Nanobody edits against a Shewanella DUF6916 protein

The site on this Shewanella DUF6916 domain-containing protein posed a mixed chemical problem. Oily side chains sat among polar and charged ones, so a nanobody had to cover the former while finding partners for any polar groups it buried. Nothing was tested at the bench: all structures and outcomes were computed.

Target sequence, possibly one domain of the protein: MIDQANNLPIPSYQTFKQLIGKTVNVEDPQGNHLELIIDEIVTGSAHNQNYESFTTRLKDTLPNRVPQGCYTFSHPIIGKQWLFCSAISATQYEIVINREVEL

Starting nanobody: EVQLVESGGGLVQPGGSLRLSCTASGMSGIILAMGWYRQAPGNQRELAATIFINGRLNYADSVKGRFTISRDKNTVYLQMNSLKPEDTAVYYCHLYYFKRGLGQFLYWGQGTQVTVSS

In silico complex, binder last:
């Protein structure tokens, strides 16, 4: 079970919205763990019933702990997800996801 | 535009082997991961195997030891050995792609049928 990181498709926009205000665990490539808070989730202009385009914004209380790169993000709601995370400031980050909502 | 071209599916007897391939084209960014998910009739799409840009491999427990994923540039291969009837499914190539300034994009192939029956 726990070794199933990225075993699931990336969860839906509606699933990610359930994380607003909650913390997620972030595991770096060296196996270190930290927590970030999901601050908000916003849709991009391409977002519609057939295509998801959304940005998950995350924040930290300490600066510069998540250099841009790929990390394992985990929470019971989304499982383990290996995602590219961009640093937009010393304490703010975002994960931008774009995908077809498939038939 | 990004395109995924899958091949290698077909009909095989139990115990047989197949090799799937999927080539990604039309990209101007970075492939973060490639792999296959599979979907049997009436079931949800589930992981079969993924290979990540950092070299990590992730297999479903049901295929470990029998399937081997590998990647050469924009092409990913799935060597499927010791096939069982429960491996019967449509296999979808899956692409995680990063484009600077735009974020992560996920693409699915059109699917290739794998049928294992006597």
């Amino acid at each position: 079970m726990i070794d199933q990181a990225n075993n699931l498709p990336i969860p839906s926009y509606q699933t990610f919205k359930q994380l607003i205000g909650k913390t997620v665990n972030v595991e770096d490539p060296q196996g270190n763990h930290l927590e970030l808070i999901i601050d908000e989730i916003v849709t991009g202009s391409a977002h519609n019933q057939n295509y998801e385009s959304f940005t998950t914004r995350l924040k930290d209380t300490l600066p510069n702990r998540v250099p841009q790169g790929c990390y394992t993000f985990s929470h019971p709601i989304i499982g383990k997800q290996w995602l590219f995370c961009s640093a937009i400031s010393a304490t703010q980050y975002e994960i931008v996801i774009n995908r077809e909502v498939e038939l | 535009e990004v395109q995924l071209v899958e091949s290698g599916g077909g009909l095989v007897q139990p115990g047989g082997s197949l090799r799937l391939s999927c080539t990604a084209s039309g990209m101007s960014g970075i492939i973060l991961a490639m792999g296959w998910y599979r979907q049997a009739p009436g079931n949800q799409r589930e992981l079969a195997a993924t290979i990540f840009i950092n070299g990590r491999l992730n297999y479903a427990d049901s295929v470990k030891g029998r399937f081997t994923i590998s990647r050469d540039k924009n092409t990913v291969y799935l060597q499927m050995n010791s096939l069982k009837p429960e491996d019967t499914a449509v296999y979808y190539c899956h692409l995680y792609y990063f484009k600077r300034g735009l974020g992560q994009f996920l693409y699915w192939g059109q699917g290739t049928q794998v049928t294992v029956s006597s």

Numbering ran sequentially along each chain, without an antibody scheme. Each candidate was made from and compared with the reference, the best design so far. All edits were to the nanobody.

1. F105P replaced a CDR3 phenylalanine that rested on target N98. The edit was predicted to be severely damaging, and no reliable pose emerged. Proline removed the ring and probably distorted a stretch whose neighbours, Q104 and L106, hydrogen-bonded to the target backbone.

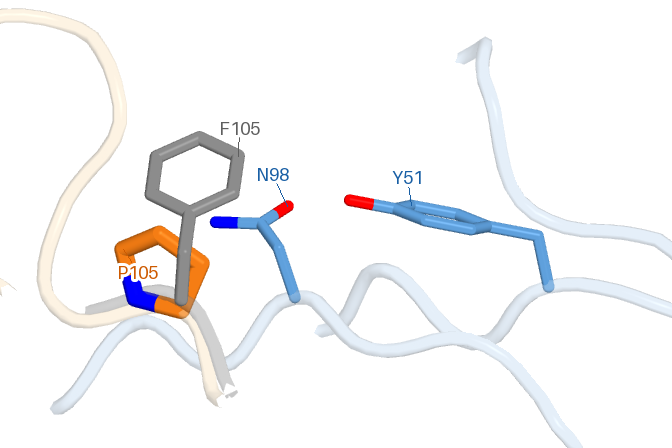
F105P overlaid on the reference pose near Y51 and N98, with the old side chain gray, the new one orange and target residues blue. Each close-up shows one of several predicted models, with close polar atoms joined by dashes; a bond that most other predictions lack is treated as absent in the text.

2. F105M/L106Y changed the same ring along with a leucine that touched target I10 and R99 and paired backbones with target N98. The candidate ranked worse and could not be placed with confidence. Flexible methionine may have substituted poorly for a flat ring, but neither edit was isolated.

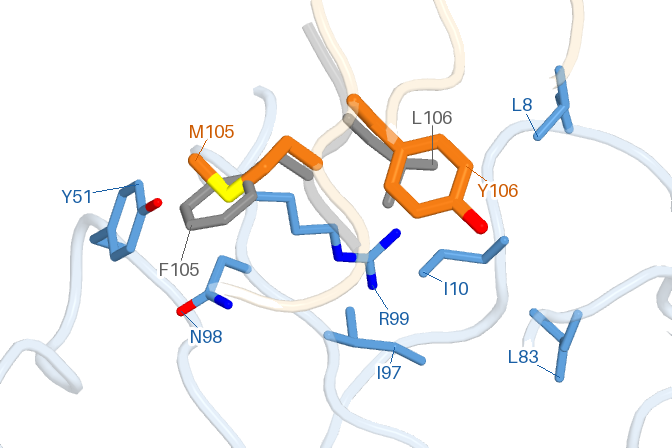
F105M/L106Y near target I10, N98 and R99.

3. F105W enlarged the ring lying on target N98. Predicted binding was weaker, with the pose uncertain. Aromatic character alone apparently did not suffice.

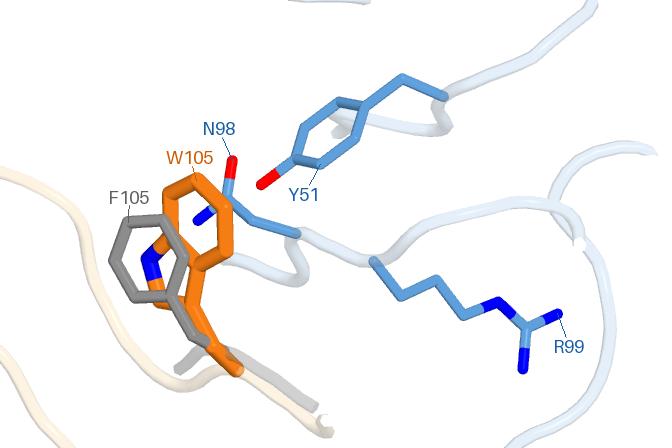
F105W overlaid on the reference pose near target Y51, N98 and R99.

4. G103V added a branched side chain where a CDR3 glycine grazed target V96 and N98. By the model, this candidate was far less likely to bind, and it had no dependable pose. The loop may have needed glycine's small size or backbone freedom.

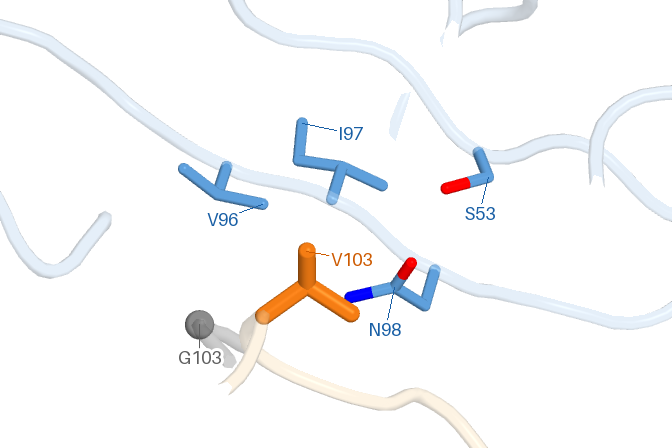
G103V overlaid on the reference pose near target V96 and N98.

5. F52D put an acid in place of a CDR2 ring that leaned on target W82. It was predicted to be advantageous and became the reference. D52 still touched that tryptophan, so its contacts left the gain unexplained.

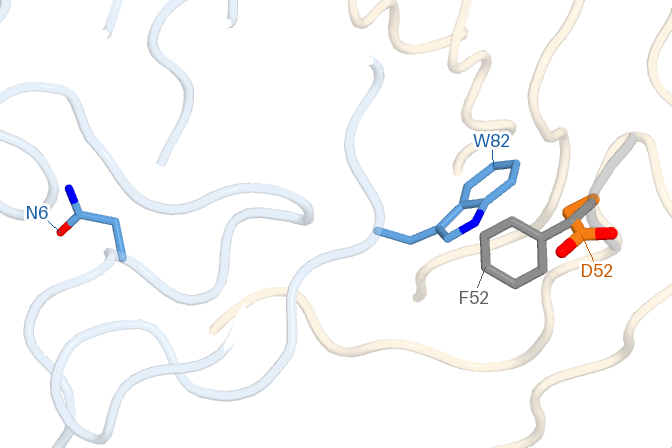
F52D near target N6 and W82.

6. F98T shrank the CDR3 side chain that lay against target F84. The candidate ranked far worse and lacked a credible pose. Small, polar threonine probably could not replace the contact between two rings.

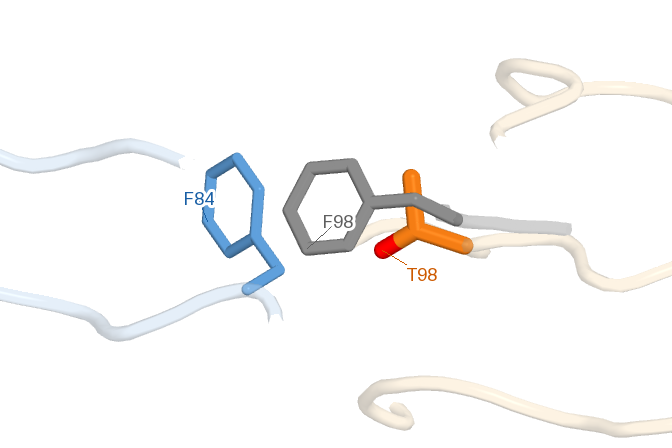
F98T overlaid on the reference pose beside target F84.

7. L32M/Y96E/F105L/L106D altered CDR1 and CDR3 together. L32 had touched target C70 and W82, Y96 target I10 and W82, F105 target N98, and L106 target P9, I10 and R99. The set was predicted to weaken binding greatly, and no pose was trustworthy. Two acids beside oily residues may have been costly, although F105 was also lost.

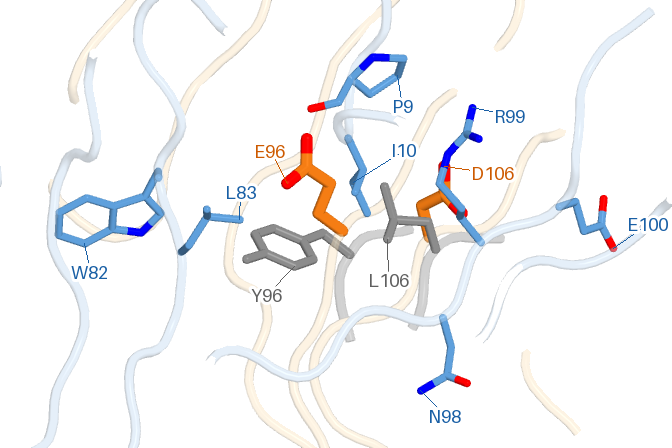
Y96E and L106D near target P9, I10, W82 and R99.

8. R56Y/L106E replaced a CDR2 arginine that brushed target W82 and the leucine against target P9, I10 and R99. The pair was predicted to be tolerated, with no clear gain, and the reference stayed. E106 kept that packing, formed a salt bridge with target R99 and added hydrogen bonds to the backbones of target I10 and E100. Y56 made no lasting contact. Lost packing by nanobody L32 and D52 may have offset the new bonds.

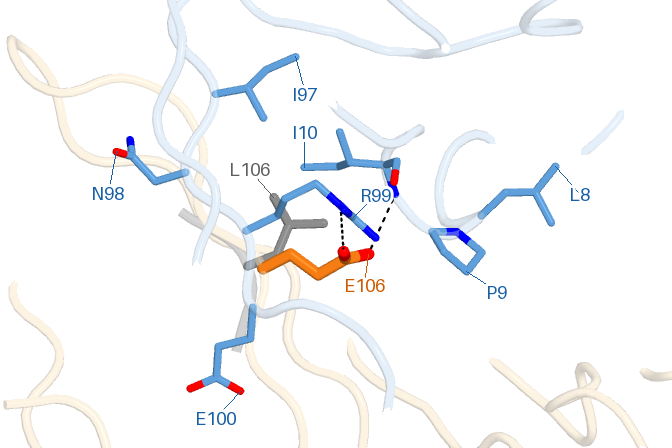
L106E near target P9, I10, R99 and E100.

9. R56L/R100Q/F105W/L106P changed two arginines with little or no target contact, the ring on target N98, and the leucine paired with that residue's backbone. Predicted binding was much weaker, and the pose was unresolved. Proline lacks the amide hydrogen used in backbone pairing, a plausible cause, though F105W had already been unfavorable alone.

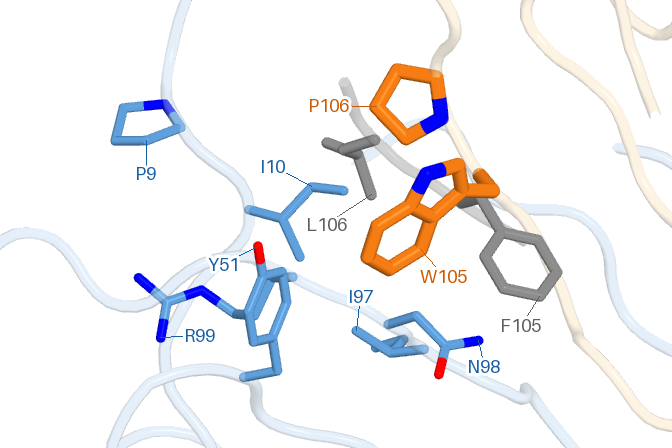
F105W and L106P near target I10, N98 and R99.

10. F105R exchanged the ring on target N98 for a long, positively charged side chain. The edit was predicted to be very damaging and gave no convincing pose. Arginine presumably could not reproduce the ring's compact packing.

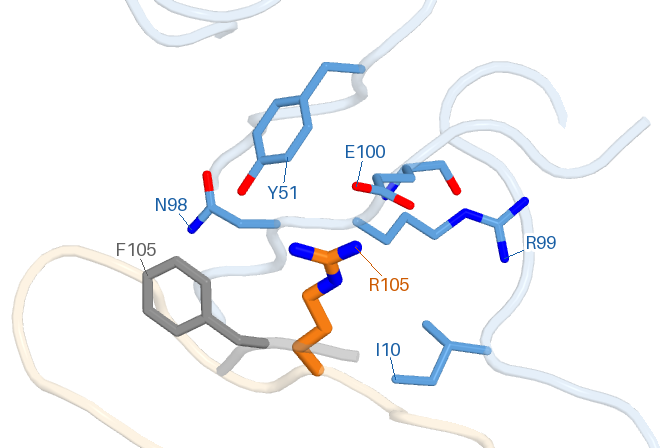
F105R near target Y51, N98 and E100.

11. I30T/L32M/D52F/L106Y restored the CDR2 ring and changed three other positions. I30 had made no steady contact, L32 had touched target C70 and W82, D52 target W82, and L106 target P9, I10 and R99. The candidate ranked better, and all four edits were carried forward. Y106 lay on target I10, I97 and R99 and paired backbones with both N98 and E100 of the target. M32 and F52 touched target W82, while T30 stayed clear. Longer backbone pairing may have helped, but no edit could take sole credit.

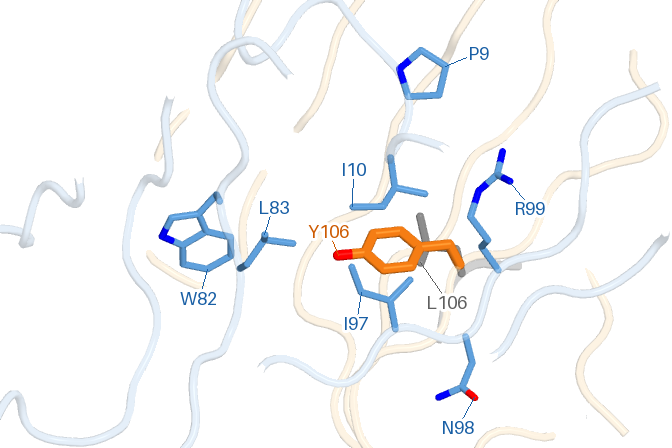
L106Y near target I10, I97, N98 and R99.

12. M32W/N58T/Q104A/Y107K changed residues that touched target W82, skimmed target N6 and N7, packed on target L83 and F84, and rested on target E100, respectively. Q104 had also hydrogen-bonded to target F84, V96 and N98. The model rated this candidate much less likely to bind and settled on no pose. Losing the glutamine side chain was a likely cause, though tryptophan's bulk could also have contributed.

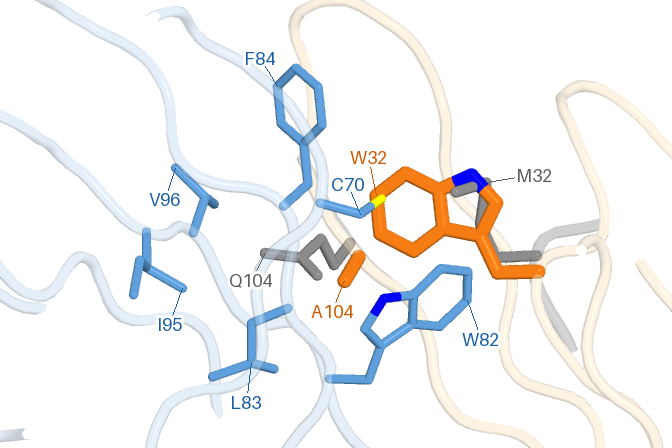
M32W and Q104A near target W82, L83, F84 and V96.

13. Y107N shortened a CDR3 residue that rested on target E100. The edit was predicted to strengthen binding and entered the reference. N107 kept the contact and added a hydrogen bond, suggesting that a small amide suited the glutamate better than a bulky ring did.

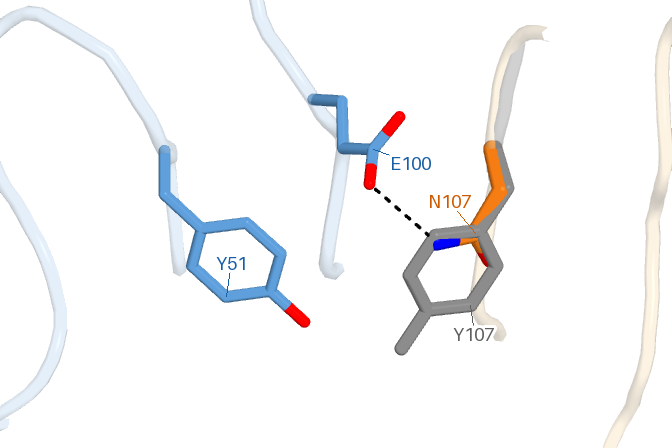
Y107N near target Y51 and E100.

14. G103L/Y106E replaced the glycine beside target V96 and N98 and the tyrosine on target I10, I97 and R99. The pair ranked far worse. L103 packed on target V96 and E106 formed a salt bridge with target R99, but the pose shifted and nanobody L102 lost its hydrogen bond to target N98. Given candidates 4 and 8, replacing glycine was the likelier problem.

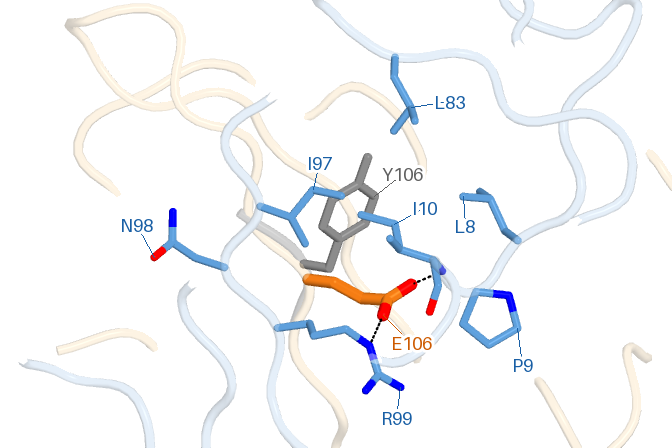
Y106E near target P9, I10 and R99.

15. F52V trimmed the CDR2 ring that touched target I2 and W82. Predicted binding was essentially unchanged, and the reference kept F52. Valine reached both partners, so a ring seemed unnecessary there.

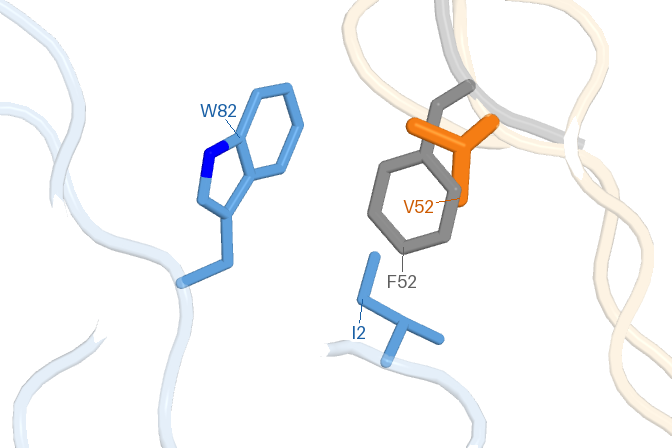
F52V near target I2 and W82.

16. F105Q placed an amide where the ring lay on target N98. This was predicted to weaken binding sharply. Q105 hardly reached the asparagine, and the pose moved, costing framework contacts with target N7 and P9 while M32 gained others. The ring seemed to help hold the nanobody in position.

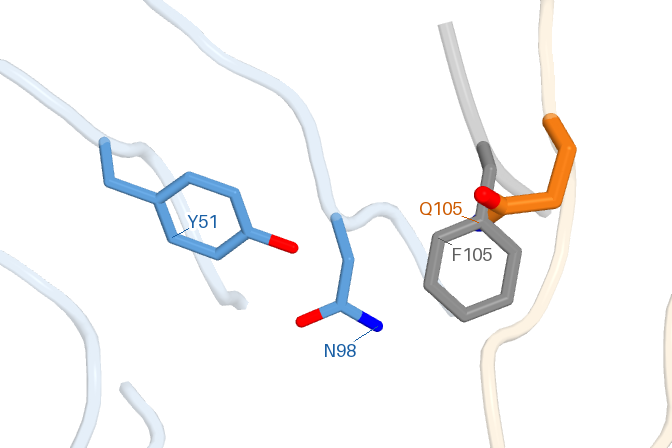
Q105 from the F105Q edit near target Y51 and N98.

17. L57F/Y96T changed a CDR2 leucine that grazed target M1 and a CDR3 tyrosine on target W82. The pair was predicted to be advantageous and became the reference. Neither new side chain held a steady target contact. Nanobody H94 now packed on target P9, while L47 and R56 lost their contacts with target N7 and I2, respectively. These changes offered no clear explanation for the gain.

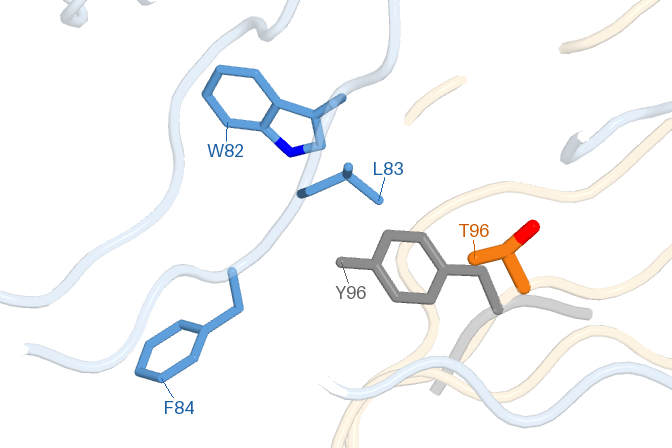
Y96T near target W82, L83 and F84.

18. F98L/F105Y changed the rings on target F84 and N98. The candidate ranked worse and was not kept. Both new residues retained their partners, and nanobody F57 and K64 gained bonds to target Q4 and D3, but H94 left target P9. Subtle differences in fit may have mattered, although the edits were not tested separately.

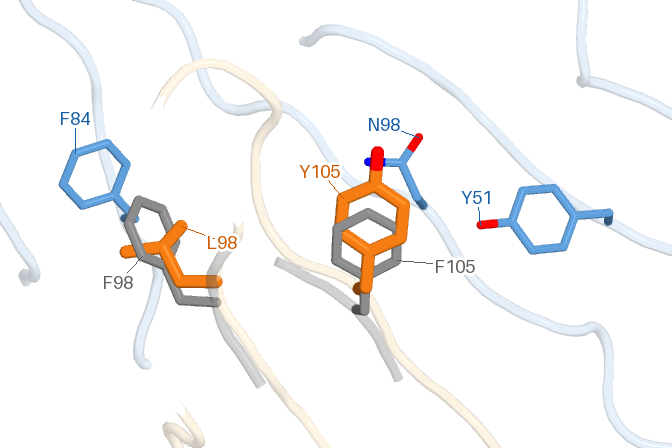
F98L/F105Y near target Y51, F84 and N98.

Candidate 17 was the best overall. It carried I30T/L32M/L57F/Y96T/L106Y/Y107N, ranked far better than the start and had a confidently predicted interface.

Final nanobody: EVQLVESGGGLVQPGGSLRLSCTASGMSGTIMAMGWYRQAPGNQRELAATIFINGRFNYADSVKGRFTISRDKNTVYLQMNSLKPEDTAVYYCHLTYFKRGLGQFYNWGQGTQVTVSS

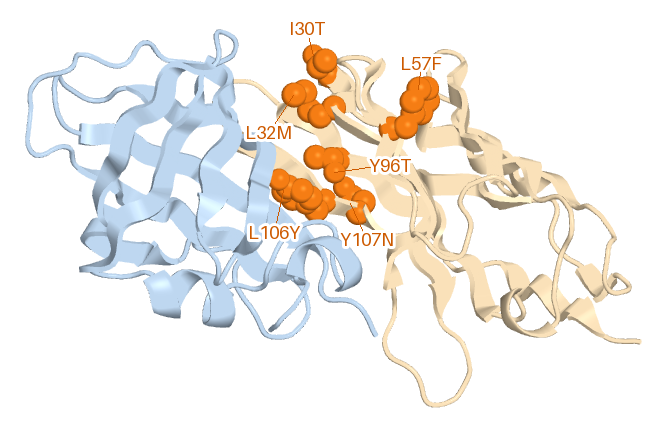
The final complex, with the target pale blue, the nanobody pale orange and side chains that differ from the start as orange spheres.

The predictions favored a binder whose CDR3 paired backbones with target V96, N98 and E100, through nanobody positions 104 and 106. They favored glycine at 103 and phenylalanine at both 98 and 105, against target F84 and N98, respectively. Q104, changed only in a group, was worth keeping for its hydrogen bonds to the backbone of target W82 and F84. Position 106 accepted leucine, glutamate or tyrosine in suitable combinations, each packing on target I10 and R99, and 107 preferred asparagine to tyrosine beside target E100. Around this core, M32 covered target W82, while Y37, H94 and W108 met target P9. Position 52 was permissive, and 96 did not need a ring.

The predictions argued against replacing F105, adding a side chain at 103, shrinking F98 or putting proline into the paired stretch. A new salt bridge was not enough to improve a candidate that gave up contacts elsewhere.